# Fitting a helical minibinder to a GyrI-like domain

How can a small protein cover a surface rich in tryptophan while also satisfying the polar groups among the rings? That is the problem posed by this site on a GyrI-like domain-containing protein from Gammaproteobacteria.

The target sequence: MKPVSIEAIQVHGLVVRTRNVDEMNPETSKIAPLWQQFWQDVAPLLDEQKSQVYGVYYDYESDASGEFNVMAGTDFLTNDNASLKPVTIEKGNYLVFVGKGDMPQTVINTWADIWAYFSADNCEYQRAYTTDFELWKGGDEVHIHIAVK

The starting binder, 65 residues long: RRKLTKEELQRIYRRFMRYLAGFRRFIKKNRGKYSEKELAELAEMFSIAASSFMAFYFYYERLNQ

Co-folded model of the target and the binder:
Amino acid sequence: MKPVSIEAIQVHGLVVRTRNVDEMNPETSKIAPLWQQFWQDVAPLLDEQKSQVYGVYYDYESDASGEFNVMAGTDFLTNDNASLKPVTIEKGNYLVFVGKGDMPQTVINTWADIWAYFSADNCEYQRAYTTDFELWKGGDEVHIHIAVK
Amino acid sequence: RRKLTKEELQRIYRRFMRYLAGFRRFIKKNRGKYSEKELAELAEMFSIAASSFMAFYFYYERLNQ
Repeated sequence: MKPVSIEAIQVHGLVVRTRNVDEMNPETSKIAPLWQQFWQDVAPLLDEQKSQVYGVYYDYESDASGEFNVMAGTDFLTNDNASLKPVTIEKGNYLVFVGKGDMPQTVINTWADIWAYFSADNCEYQRAYTTDFELWKGGDEVHIHIAVK
Repeated sequence: RRKLTKEELQRIYRRFMRYLAGFRRFIKKNRGKYSEKELAELAEMFSIAASSFMAFYFYYERLNQ
């Protein structure tokens, strides 16, 4: 885990609005179809050298219990696409958790570490619930940025 | 970038789906032991891990490895 200060980042992509409890039910899960659609429709608009792939979590109604938006998106498109929505990853302070290694263990362990960190009684930081994001560094490395006050 | 065969990708997918099923069963069995806030935080861990995994999975599925 590494604290960083981030300047605003403009991302465009596909968006769903959901609740975490609804994602636990396969019949109501919206995030898996979102990523499927992203790799089908948006991936052809990416540039291998310029485009980075983001998962962005934003417009939180409250905290983990409320509704929020998820964007599967990118910071660079080779063509404009009017159907893609914009989001600004907010300028601010973030804690960065890096997952690298074999799947699925890498994503399981990384998110478990984040949960354990913020669940500790003496946790140094409070989540801001502004914009959280994951940045993909190739197929097996993800950098998860959690906004903090 | 590491290549994955279709067989390797499917084994990875099945392992992750098994993890999710176990997590759902854990929450169902232990629901009465947690506050609504704690349940929401556990649900968040589940949903975000699934999101990250599906970003990975569909990337490699598209590459037809």

The binder's second helix runs along the tryptophans, while its first covers neighboring patches. All structures and binding outcomes here are computational estimates, with no measurement behind them. Each round makes one or more swaps in the template, the best binder so far, and only a predicted gain carries them forward. Swapped residues always belong to the binder.

## Around the target's tryptophans

What happens when E41Y, A43V and A55H enter helix 2 together? E41 grazes target A64 and W115, and A43 meets target N20, V21 and M24. A55 lies against target W35 and W136, with a backbone hydrogen bond to W39.

Predicted binding is about the same, so the template stays. Y41 reaches target W115 and F118, and H55 adds packing against W39, but V43 loses V21 and the backbone bond disappears. These changes may offset one another.

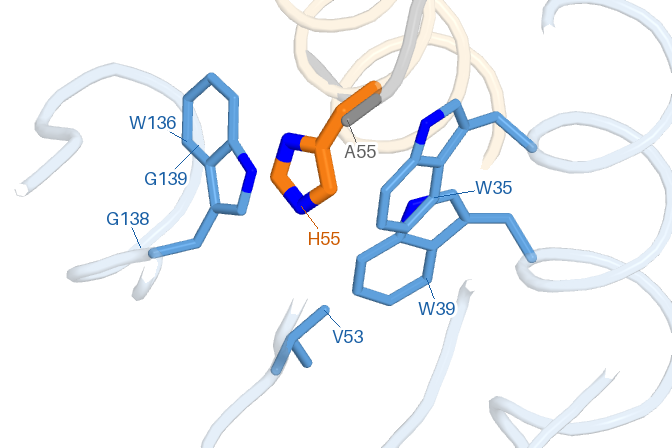
A55H, with the old side chain in gray, the new one in orange, and target residues including W35, W39 and W136 in blue. In every panel, a dashed line is a polar contact in that particular model; only those that persist from model to model count as bonds in the text.

What about A55T alone, in the same space beside target W35, W39 and W136?

The result is a large predicted loss. Threonine still touches W35 and W136, but neither it nor binder R62 keeps a hydrogen bond to W39. Threonine branches at its beta carbon, next to the backbone, which may fit poorly in a helix pressed against large rings.

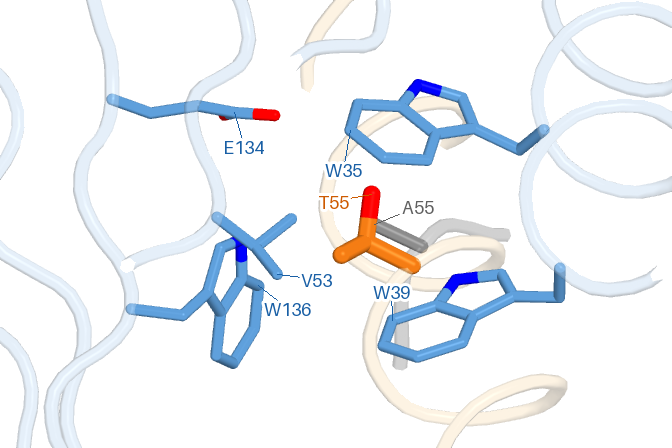
A55T among target W35, W39, E134 and W136.

How do R24Q, A40L and L42F fare? In helix 1, R24 touches target M24 and P26 and hydrogen-bonds to the M24 backbone. In helix 2, A40 faces the target loop at A64 and S65, and L42 rests on target W115.

This design is far less likely to bind, by the model. It has no reliable placement on the target, so its contacts are unknown. Added bulk could crowd helix 2, but no single swap can be blamed.

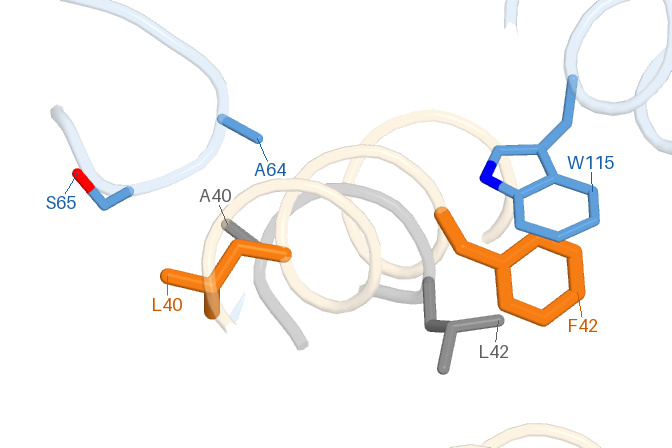
A40L and L42F beside target A64, S65 and W115.

What follows from F16E, R24V and A55V? F16, in helix 1, covers target P104 and I108, while R24 meets target M24 and P26, and A55 sits by target W35 and W136.

A much weaker binder is expected, and the arrangement of the complex is uncertain. Valine branches as threonine does, and glutamate brings charge to a nonpolar patch, so either could contribute.

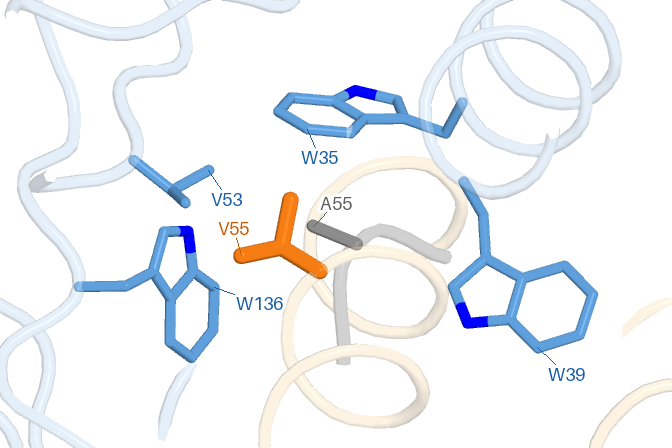
A55V near target W35, W39, V53 and W136.

## The target helix from P104 to W115

Binder Y19, in helix 1, leans on target I108. What does Y19L do?

It is predicted to diminish binding. Leucine still touches I108, so the contacts leave the loss unexplained, though a broad ring may cover that surface better.

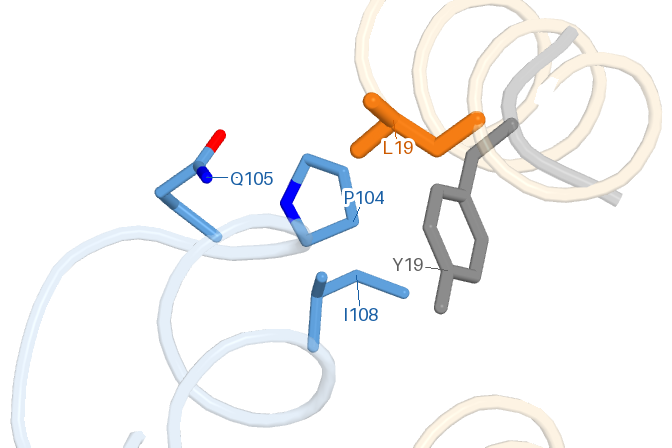
Y19L beside target P104, Q105 and I108.

What if F16W, M45W and F53L redistribute the bulk here? F16 contacts target P104 and I108. From helix 2, M45 lies along target W111, A112 and W115, and F53 meets target P104 and V107.

The predicted loss is large, and no dependable bound structure emerges. A rigid tryptophan may not fit where flexible methionine does, although the other swaps could matter as much.

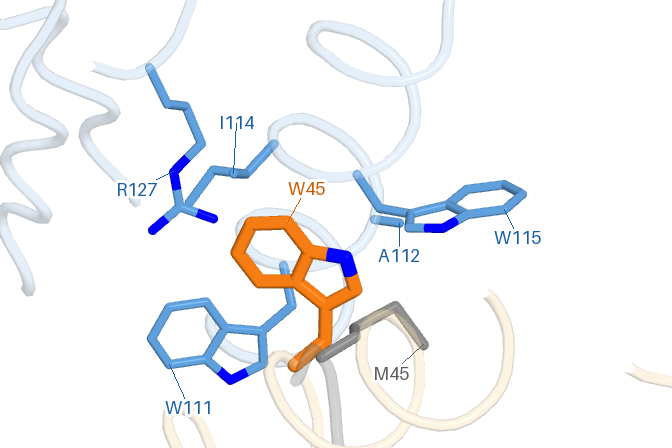
M45W near target W111, A112 and W115.

Suppose both swaps stay aromatic: how do Y19F and F53W perform, where Y19 touches target I108 and F53 touches target P104 and V107?

By the model, the pair is far less likely to bind, and its position on the target is unresolved. The missing hydroxyl, the larger ring or both may be responsible.

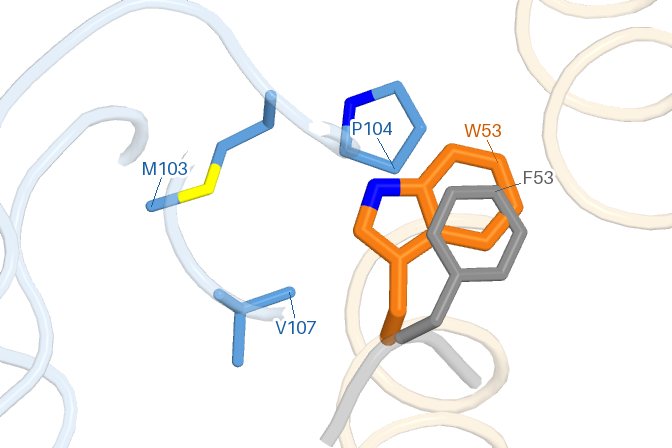
F53W next to target M103, P104 and V107.

## The patch at target M24 and the middle of helix 2

F46, in helix 2, only brushes target M24. What comes of adding a hydroxyl with F46Y?

This swap is predicted to boost binding, and it joins the template. Y46 packs against target E23 and M24, although binder R24 gives up its hydrogen bond to the M24 backbone. Tyrosine plausibly suits this mixed patch, offering a ring to the methionine and a polar tip to the surroundings of the glutamate.

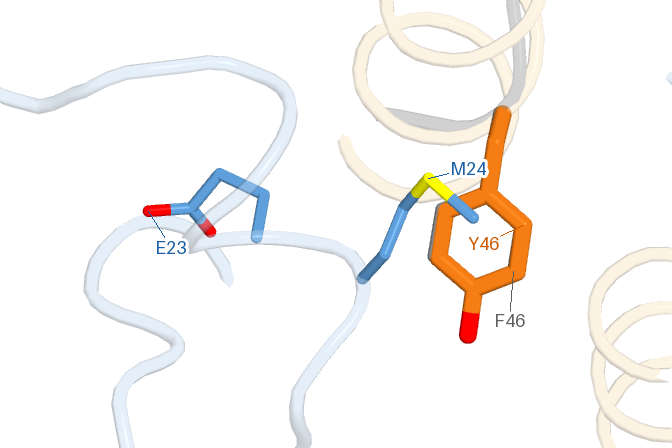
F46Y alongside target E23 and M24.

How does helix 2 respond to S51T and F56Y? S51 touches target I31 and hydrogen-bonds to target W35 and Y57, while F56 rests on target M103 and W136.

The design is expected to be a weaker binder. T51 contacts the same residues without the hydrogen bonds, and Y56 additionally reaches target G139. The lost bonds are a likely cause, though neither swap is tested alone.

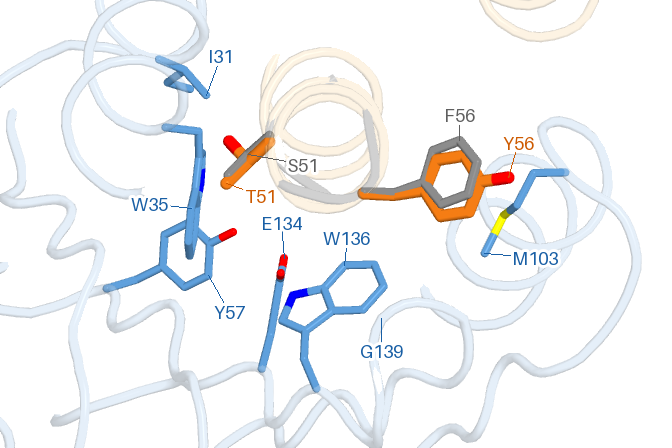
S51T and F56Y with target I31, W35, Y57, M103 and W136.

What is the effect of Y19A and L42I, at residues that cover target I108 and W115, respectively?

Together they bring a predicted loss. I42 keeps W115, but A19 scarcely reaches I108, and binder Y46 loses target E23 and M24. As with Y19L, removing the ring may be costly.

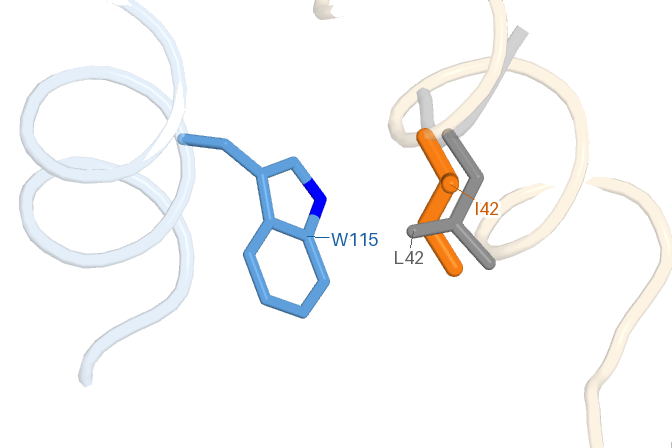
L42I beside target W115.

Where do R24S, A55Q and R62N lead? R24 touches target M24 and P26, and A55 adjoins target W35, W39 and W136. R62, late in helix 2, contacts target W39 and A43 and hydrogen-bonds to the W39 backbone.

Predicted binding hardly moves, and the template is kept. S24 only skims M24, Q55 retains W35 and W136, and N62 touches W39, with the hydrogen bonds to W39 gone. Neither arginine seems essential, and position 55 appears to accept a longer side chain with no beta branch.

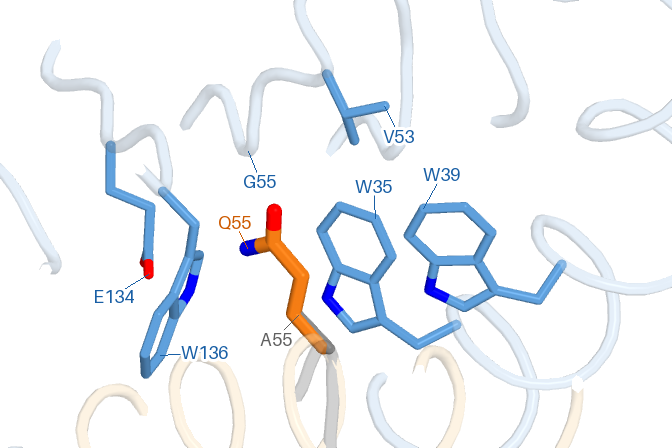
A55Q among target W35, W39, E134 and W136.

Binder S52, midway along helix 2, touches target V107 and hydrogen-bonds to W111 and E134. What changes with S52N?

The design is about as likely to bind, by the model, so serine stays. Asparagine preserves those interactions and adds target W136, while binder M54, F58 and R62 each lose some packing. Keeping the hydrogen bonds may be why it is tolerated.

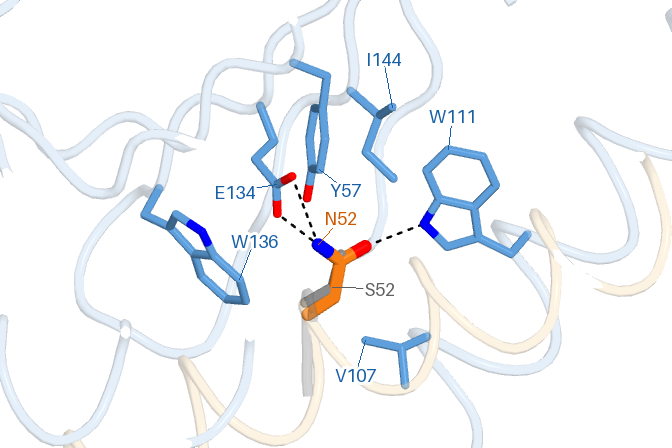
S52N near target V107, W111, E134 and W136.

Binder Y46 lies on target E23 and M24. How does Y46L compare?

A weaker binder is expected. Leucine holds M24 but loses E23, and the return of binder R24's bond to the M24 backbone does not make up the difference. This supports the idea that tyrosine's reach toward E23 matters.

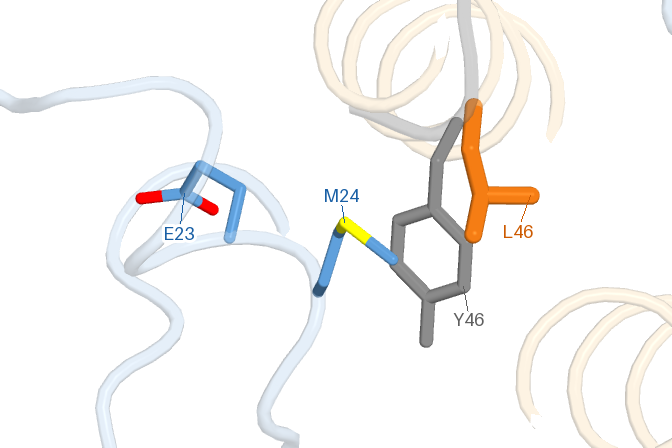
Y46L alongside target E23 and M24.

## Helix 1 and the length of helix 2

What do I12F, S51W and Y59I produce? I12, in helix 1, touches target M103 and P104. S51 hydrogen-bonds to target W35 and Y57, and Y59, further along helix 2, meets target W39 and G139.

They are predicted to diminish binding sharply, leaving no trustworthy picture of the complex. Tryptophan in a serine's small polar niche is a natural suspect, but its effect cannot be separated from the others.

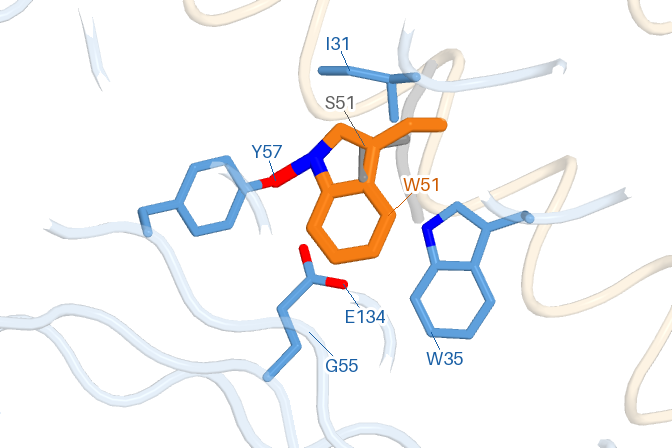
S51W among target I31, W35, Y57 and E134.

And Q10E, I12A and A49I? Q10, in helix 1, has no consistent target partner, I12 covers target M103 and P104, and A49, in helix 2, sits against target W111.

This combination is less likely to bind, by the model. E10 still has no steady partner, I49 adds target I108, and A12 nearly loses touch with M103 and P104. Thinner coverage at position 12 or crowding at 49 could explain it.

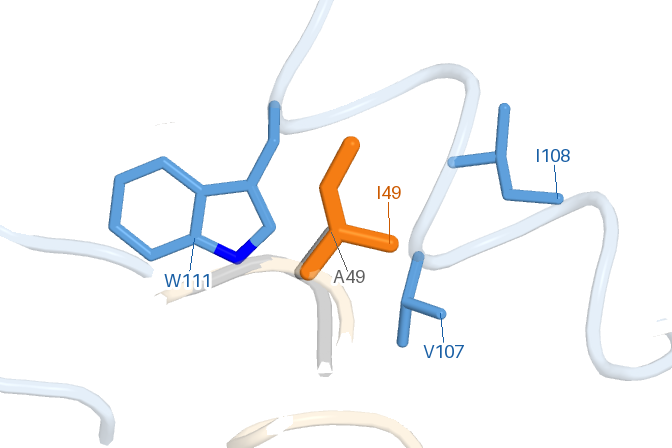
A49I beside target V107, I108 and W111.

In helix 1, I27 contacts target M24. What does I27F bring?

There is no clear predicted change, and isoleucine stays. F27 touches the same methionine, as binder F23 now does, suggesting that extra nonpolar bulk here adds little.

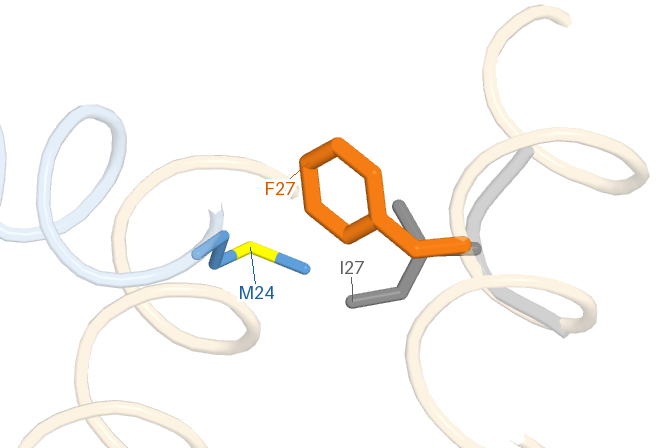
I27F next to target M24.

What happens with E41Y and F56L, far apart on helix 2? E41 lightly contacts target A64, W115 and S119, while F56 packs against target M103 and W136.

The outcome is a predicted loss. Y41 settles on target W115 and F118, and L56 keeps its partners and adds G139. Other contacts shift both ways: binder Y60 gains a hydrogen bond to the G139 backbone, while binder M45 loses target W111. Since E41Y also appears in a neutral round, the missing ring at 56 is a plausible but unproven cause.

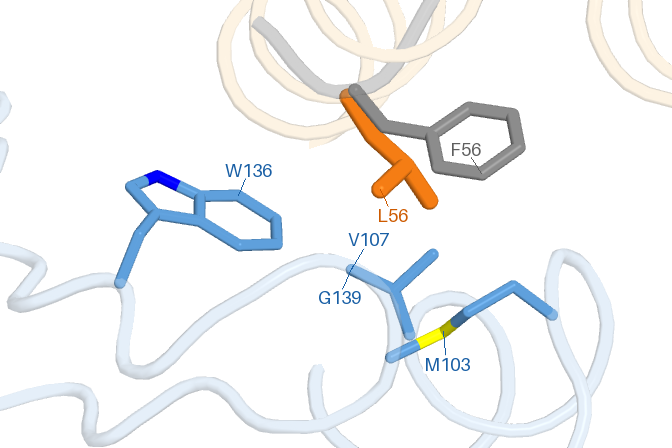
F56L near target M103, V107, W136 and G139.

How do E41M and A55N fare together? E41 skims target A64, W115 and S119, and A55 touches target W35 and W136, with its backbone bonded to W39.

The design is expected to be a stronger binder and becomes the template. M41 packs against target F118. N55 gives up W136 but keeps W35 and the backbone bond, and adds a side-chain hydrogen bond to W39. Methionine suits an aromatic neighbor, and an amide can accept a bond from tryptophan's ring NH, so either swap or both may help.

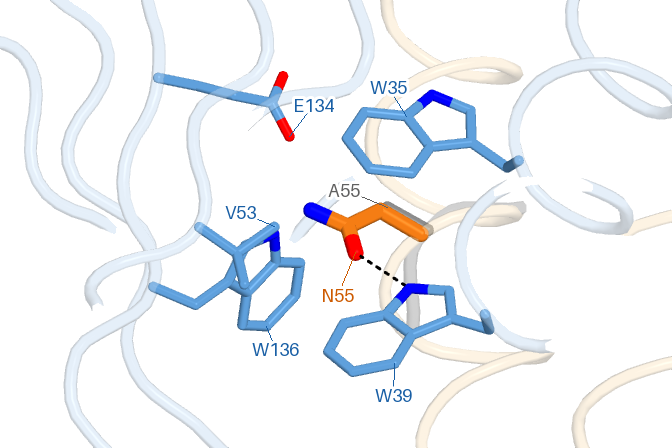
A55N among target W35, W39, E134 and W136.

What results from R15E, I48G and R62K? R15, in helix 1, touches target P104, and I48, in helix 2, packs against target Y57, F68 and W111. R62 contacts target A43 and hydrogen-bonds to the target's W39 backbone.

The set gives a predicted gain and enters the template. E15 keeps P104, and K62 keeps target A43 without the W39 bond. G48 trades side-chain packing for a backbone hydrogen bond to W111, while binder F23, M41 and F53 pick up target M24, S119 and V107, respectively. Glycine usually destabilizes a helix, but here it may allow a closer approach. The other swaps could also contribute.

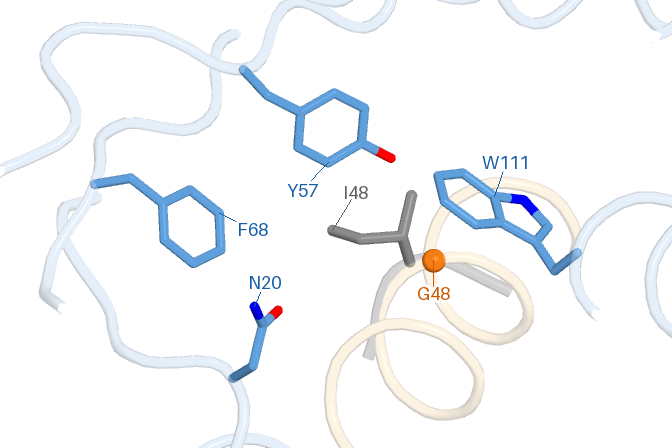
I48G with target N20, Y57, F68 and W111.

## The interface as a whole

The best design carries R15E, E41M, F46Y, I48G, A55N and R62K. It is expected to be a much stronger binder than the starting design, and its interface is predicted with confidence.

Its sequence: RRKLTKEELQRIYREFMRYLAGFRRFIKKNRGKYSEKELAMLAEMYSGAASSFMNFYFYYEKLNQ

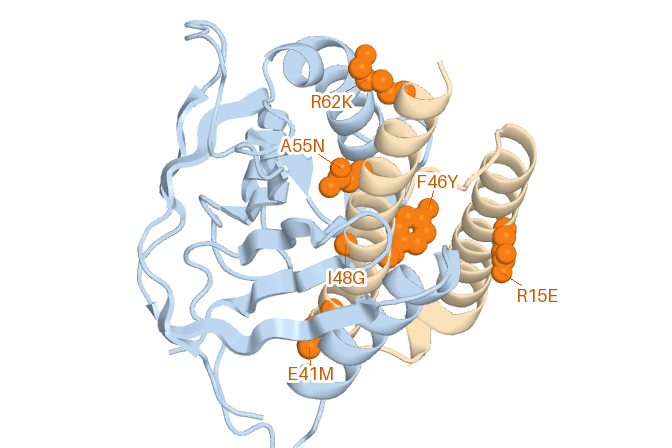
The final complex, with the target in pale blue, the binder in pale orange and side chains that differ from the start as orange spheres.

The predictions favor a second helix that turns small or polar residues toward the target's rings. Binder S47 hydrogen-bonds to target N20, S51 to target W35 and Y57, S52 to target W111 and E134, and N55 to target W39 and E134. The backbone of G48 bonds to target W111, and E44 forms a salt bridge with target R127.

Around this center, they favor nonpolar cover: binder I12, F16, Y19, F53 and F56 over the target stretch from M103 to I108, binder M41, L42 and M45 along target W111 to F118, and binder M54, F58 and Y59 around target W35 and W39. Tyrosine at 46, spanning target E23 and M24, is the only swap with a predicted gain on its own, while the others earn their place in groups.

The predictions argue against a beta-branched residue at binder position 55 and against leucine at 19 or 46. Less certainly, because those swaps come in combinations, they discourage enlarging S51, trimming I12 or F56, putting charge at 16, and adding bulk at 40, 42, 45, 49 or 53.